The target was a 4Fe-4S ferredoxin-type domain-containing protein.

Target sequence: MAQMGIYFDQTRCTGCFTCVVACKDWYDLDAGPVNFMRVRSIERGTFPDLFAAYLASPCYHCLQPPCIQVCPGQAITKRAIDGLVVVDADRCLGKDECPQKCLKACPWKAPQFDPSPDAKMQKCQLCLERLEEGKQPICVEACPMFALDVGPIDELQKKYGEASEAEGFRTFKQFKPAVIFKPKRFSAL

Starting minibinder: RKASPRRRLSPRDVARAFELSRRLFGYANYRRGRPPSPEEIAEFRQLMQRFGLDPEEIDRLLERLQ

In silico complex, binder last:
């Protein structure tokens, strides 16, 4: 198995939402609150010494995914070949029968449900179809700051190091999220 | 069953948002070109809101461009 991972360079990210819009466009998501890639701003300090950082949050395709453990329909699986966590909508019980257990279990809220009453879970699947064609995920391709990379996690670790923390990132090491960061540090104020 | 009519992202709006993103953040981070005009900032805000992105995050972002 070659576990795919994500690199996010928080020092390059400007919070411009390009990755969010590109993801919505590629996945044909409606205008509205369902976003597979989400960007949050983090501010610290006081004028004139303000610190601003951003966190781009897709699904982290965990090695030990809590979303799989809680799914009553067994709709969520981790692929053996690449470690991607994927959903089969036909097996998802939907909001009518499930209290969105996968969303509640994910510290980063990667599972998403549109407002319709019987909505099935949707989330980032790391643009699997693009990867199968030898292309990068659309968020990586679209980022104007080159703040994102995707590839086998061991190759990302050799290239970027092994930092697993970043400003605003909720730490849950037991789930082993497949992400590496270049964090933006407050000490640079 | 049948959901509300689809509110798909307009391809022209998406392309315009990418163009504005490159211009606004190229200036902010690399001082490329001229400062963004109020009209460009307003247009970017309008596009992001049309896509349904969080208005509080949009406003925080735009404050930092100025």

Every structure and every change in binding described here was predicted by a computational model, and none was measured.

## Variant 1: p.Arg8Tyr

Arg8, in the binder's opening loop, only grazed the target's Asp28 and Asp30. With tyrosine in its place, the variant ranked far lower than the starting design, which remained the incumbent. The model could no longer place the binder with confidence. Trading a positive charge for a bulky ring beside these acidic residues may have been the problem, although such faint original contacts hardly explain the size of the drop.

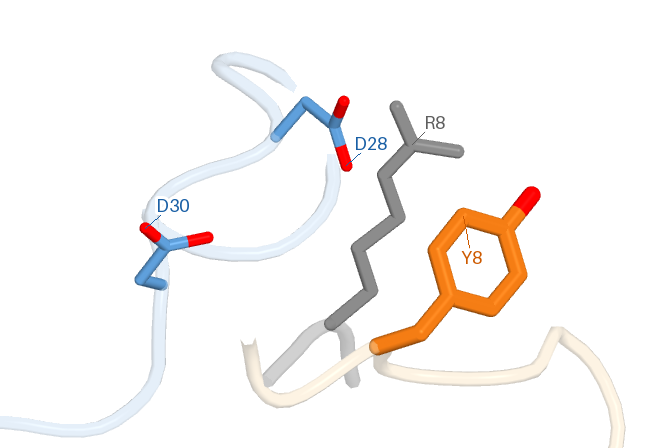
p.Arg8Tyr, with the old side chain in gray, the new one in orange and target residues Asp28 and Asp30 in blue. Dashes in these pictures mark polar contacts in a single prediction; the text follows the consensus of the predictions, so the two can differ.

## Variant 2: p.Ser21Ala

In the binder's first helix, Ser21 formed a hydrogen bond with the target's Thr18. Alanine raised the predicted affinity, and this variant became the incumbent.

Ala21 made only light contact with the target's Cys16 and Thr18. Elsewhere, the binder's Arg64 lost its contact with target Ala52 and its hydrogen bond to target Tyr54, so the contacts do not account for the gain. Alanine favors helices and is easier to bury than serine, which may have outweighed the missing bond.

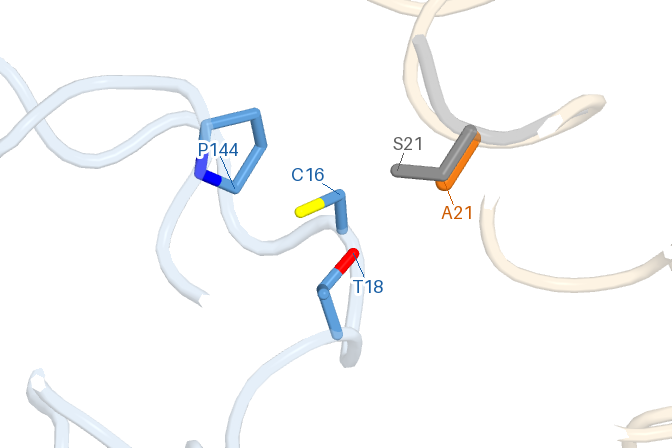
p.Ser21Ala beside the target's Cys16, Thr18 and Pro144.

## Variant 3: p.Leu53Ile

Leu53, in the loop between the binder's second and third helices, rested against the target's Phe17 and Val20. The isoleucine variant ranked higher and took over as the incumbent.

Ile53 kept the same partners, but its surroundings shifted. The binder's Phe44 now met target Phe17, and its Glu57 met target Arg40. The backbone of binder Phe51 exchanged a hydrogen bond to target Gly32 for one to target Lys24. Isoleucine branches closer to the backbone than leucine, and may have seated the loop better on this hydrophobic patch.

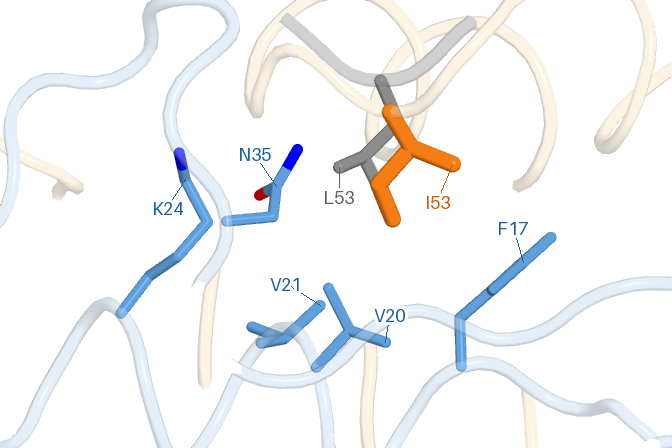
p.Leu53Ile among target residues Phe17, Val20, Val21, Lys24 and Asn35.

## Variant 4: p.Met48Glu

From the binder's second helix, Met48 lay against the target's Phe17 and Val21. Predicted affinity was far lower with glutamate, and the incumbent stayed. No reliable binding arrangement emerged, probably because a carboxylate pressed onto nonpolar side chains gives up water and finds no polar partner in return.

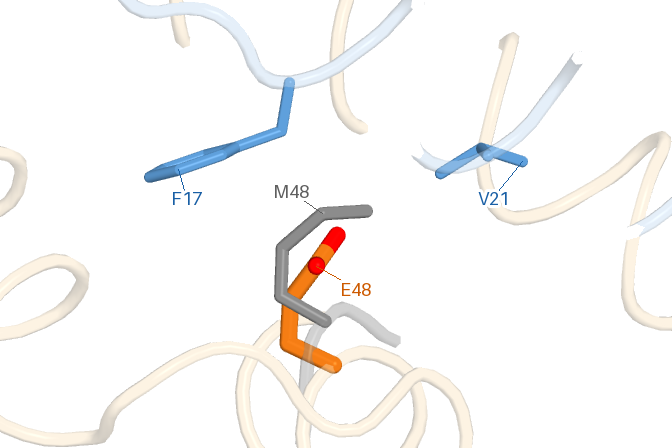
p.Met48Glu with the target's Phe17 and Val21.

## Variant 5: p.Arg8Met

In the incumbent, the binder's Arg8 now formed a salt bridge with target Asp28. Methionine ranked lower and was dropped. It still touched Asp28 but could not pair with its charge. The binder's Arg6 also lost its salt bridge to target Asp30, suggesting a weaker electrostatic hold on this acidic loop.

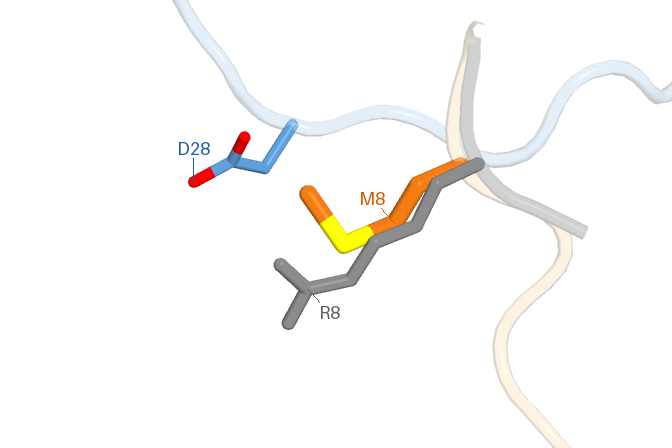
p.Arg8Met next to target residue Asp28.

## Variant 6: p.Phe51Val

Phe51, at the end of the binder's second helix, leaned on target Val21 while its backbone hydrogen-bonded to target Lys24. Valine left the predicted affinity far lower than the incumbent's.

Val51 retained both partners and added a backbone hydrogen bond to target Gly32, so its own contacts give little explanation. The smaller side chain may have covered less surface than the ring. The binder's Arg6 also lost much of its hold on target Asp28 and Asp30, which could have contributed.

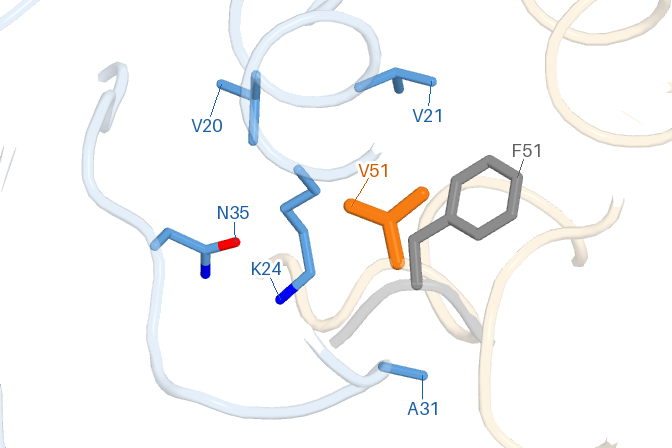
p.Phe51Val amid the target's Val20, Val21, Lys24, Ala31 and Asn35.

## Variant 7: p.Arg6Ile

Arg6, in the binder's opening loop, made salt bridges to the target's Asp28 and Asp30 and a hydrogen bond to the Asp28 backbone. The isoleucine variant ranked lower, leaving the incumbent in place. Ile6 merely rested against Asp30. A hydrocarbon side chain offers neither charge nor hydrogen bond donors, which likely made it a poorer match.

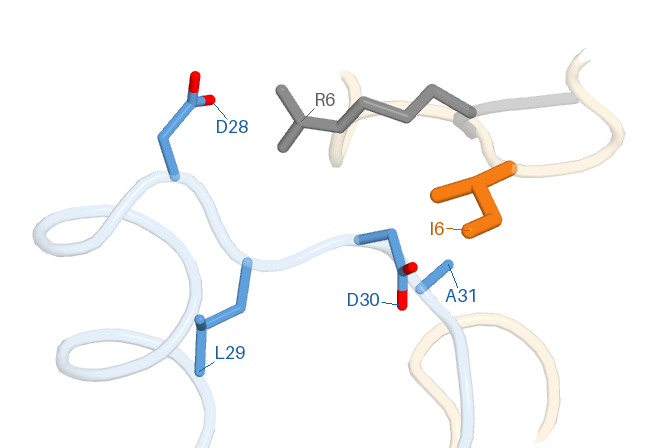
p.Arg6Ile alongside target residues Asp28, Leu29, Asp30 and Ala31.

## Variant 8: p.Leu61Ser

In the binder's third helix, Leu61 touched the target's Gly15, Phe17 and Tyr54. Predicted affinity was higher with serine, and the mutation was carried forward.

Ser61 stayed against Phe17 and formed a hydrogen bond to the Gly15 backbone, while the binder's Phe25 also gained contact with that glycine. Having no side chain, glycine leaves its backbone accessible, and a small hydroxyl probably suited the spot better than leucine's bulk.

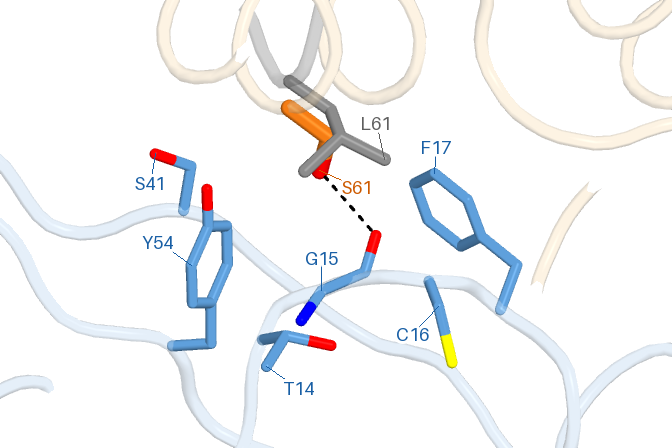
p.Leu61Ser with target residues including Gly15, Phe17 and Tyr54.

## Variant 9: p.Phe44Val

Phe44, in the binder's second helix, sat against the ring of the target's Phe17. Shrinking it to valine gave a far lower rank, and the incumbent held. Val44 had no consistent contact with the target. It was presumably too short to reach Phe17, and may also have supported the binder's own core less well.

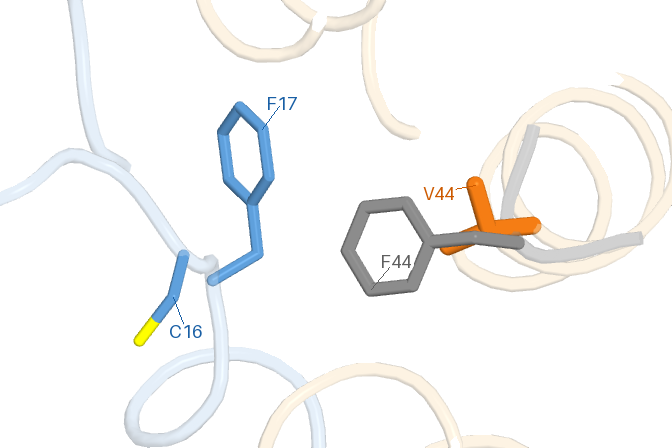
p.Phe44Val with the target's Cys16 and Phe17.

## Variant 10: p.Asn29His

Late in the binder's first helix, Asn29 just brushed the target's Thr14 and Met145. Histidine left the predicted affinity essentially unchanged and was not adopted. His29 settled against Met145, but extra contact at this apparently peripheral site seemed to count for little.

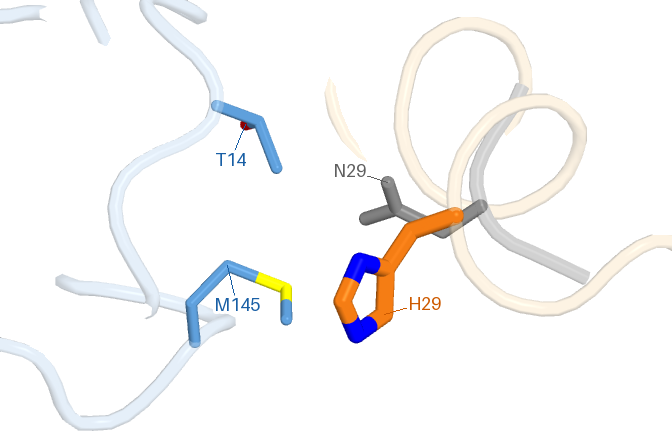
p.Asn29His near target residues Thr14 and Met145.

## Variant 11: p.Met48Ile

The binder's Met48 still spanned the target's Phe17 and Val21 when isoleucine was tried. This variant ranked lower than the incumbent.

Ile48 touched Phe17 but not Val21, and the binder's Phe44 lost its own contact with Phe17. Together with the larger penalty for glutamate, this suggests that the position needed both a nonpolar surface and methionine's flexible reach.

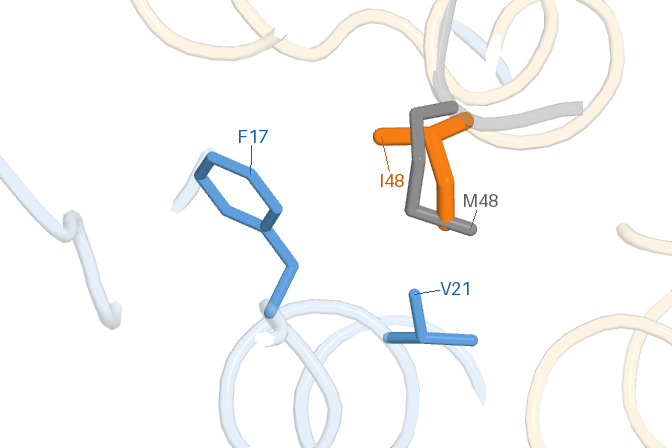
p.Met48Ile beside target residues Phe17 and Val21.

## Variant 12: p.Arg8Lys

This mutation replaced the binder's Arg8, a salt bridge partner of target Asp28, with lysine. The variant ranked about level with the incumbent, which was retained.

Lys8 paired with target Asp28 and Asp30 and hydrogen-bonded to the Asp28 backbone, while the binder's Arg6 gave up its bridge to Asp30. Since tyrosine and methionine had both fared worse than arginine, positive charge was probably what mattered here.

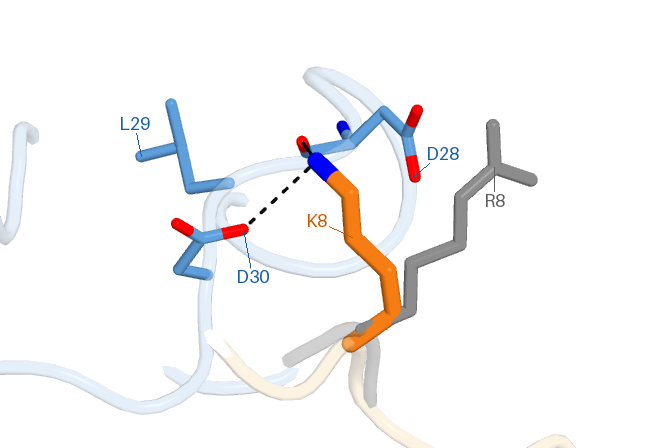
p.Arg8Lys with the target's Asp28, Leu29 and Asp30.

## Variant 13: p.Arg64Glu

Near the end of the binder's third helix, Arg64 hydrogen-bonded to the target's Ser41 and Tyr54 and lay against its Ala52 and Tyr54. Reversing the charge made little difference to predicted affinity, and the incumbent kept arginine.

Glu64 still touched Ala52 but sat near the like charge of target Glu43. The binder's Glu57 gained a hydrogen bond to target Ser41, which may have compensated. Alternatively, the arginine's contacts may have contributed little.

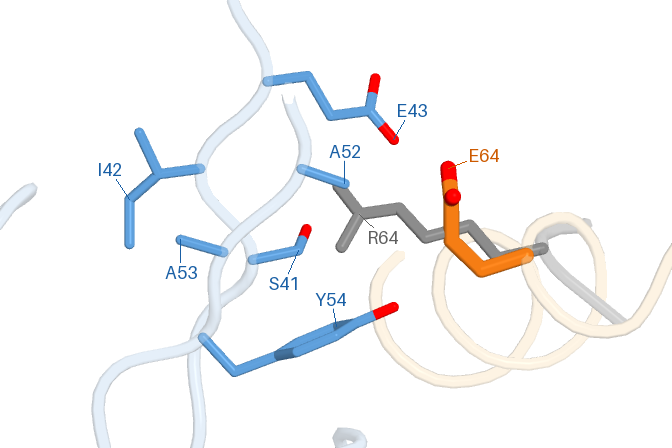
p.Arg64Glu with target residues including Ser41, Glu43, Ala52 and Tyr54.

## Variant 14: p.Phe25Trp

Phe25, in the binder's first helix, covered the target's Thr14, Gly15 and Cys16. Tryptophan ranked about the same and was not carried forward.

Trp25 covered the same stretch and added a hydrogen bond to the Thr14 backbone. Among other shifts, the binder's Arg8 lost its salt bridge to target Asp28. Gains and losses may have cancelled, and either aromatic ring seemed to suit this site.

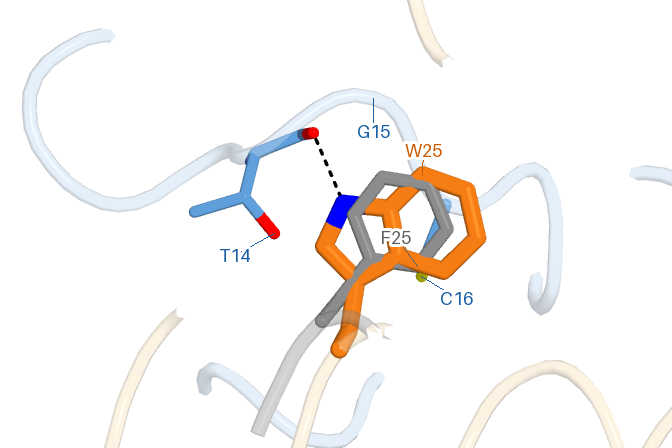
p.Phe25Trp beside the target's Thr14, Gly15 and Cys16.

## Variant 15: p.Ser61Lys

The binder's Ser61 hydrogen-bonded to the backbone of target Gly15 and touched target Phe17. With lysine, predicted affinity was far lower, so serine stayed.

Lys61 touched the target's Gly15, Phe17 and Tyr54, as leucine had, but lacked serine's hydrogen bond. Farther away, the binder's Arg6 let go of target Asp30. Lysine probably brought back unhelpful bulk and added the cost of partly burying a charge.

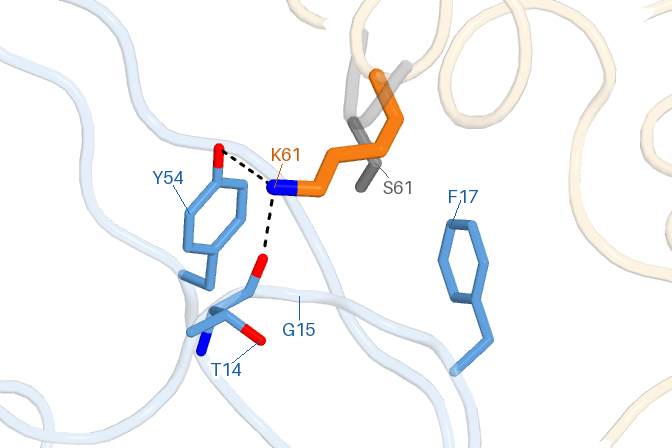
p.Ser61Lys among target residues Thr14, Gly15, Phe17 and Tyr54.

## Variant 16: p.Phe51Asp

Here aspartate replaced the binder's Phe51, which touched target Val21 and bonded through its backbone to target Lys24. The variant ranked lower and was set aside.

Asp51 kept the backbone bond and lay against Lys24, but lost Val21. As with valine, removing the large ring was the likely cost. The contacts do not clearly explain why aspartate's penalty was milder, and the two were compared with different incumbents.

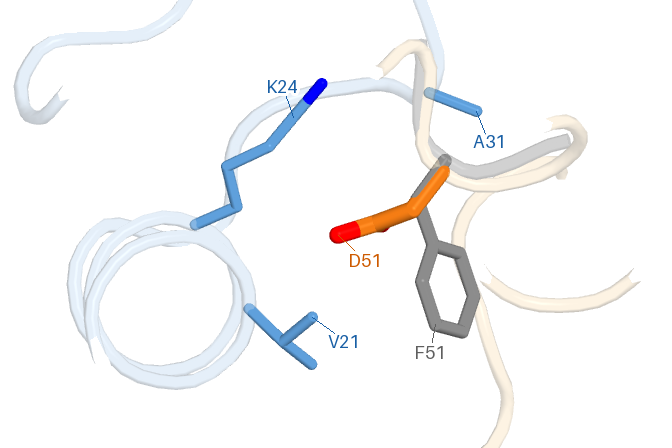
p.Phe51Asp with the target's Val21, Lys24 and Ala31.

## What this target wants from a binder

The best design carried p.Ser21Ala + p.Leu53Ile + p.Leu61Ser. It ranked far higher than the starting design, and its interface was predicted with confidence.

Final sequence: RKASPRRRLSPRDVARAFELARRLFGYANYRRGRPPSPEEIAEFRQLMQRFGIDPEEIDRSLERLQ

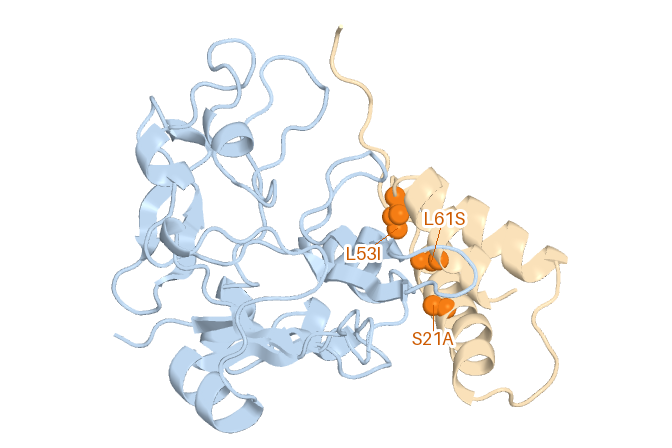
The whole final complex, with the target in pale blue, the binder in pale orange and the side chains that differ from the start as orange spheres.

The predictions favored a well-fitted hydrophobic cover over the target's Phe17, Val20 and Val21. On the binder, that meant large aromatic rings at positions 44 and 51, a long nonpolar methionine at 48, and isoleucine over leucine at 53. The binder's Val14 and Phe18 also touched target Val21 but were never varied.

At the target's acidic Asp28 and Asp30, the model preferred positive charge at binder positions 6 and 8, with arginine or lysine serving at 8. Along the target's Thr14 to Thr18, it favored small binder residues: alanine at 21 and a hydrogen-bonding serine at 61. Binder position 25 accepted phenylalanine or tryptophan, and 29 and 64 each tolerated the one substitution tried.

The changes to avoid, by these predictions, were shorter or acidic side chains in the binder's hydrophobic group at 44, 48 and 51, uncharged residues at 6 or 8, and bulk at 61, especially with a positive charge.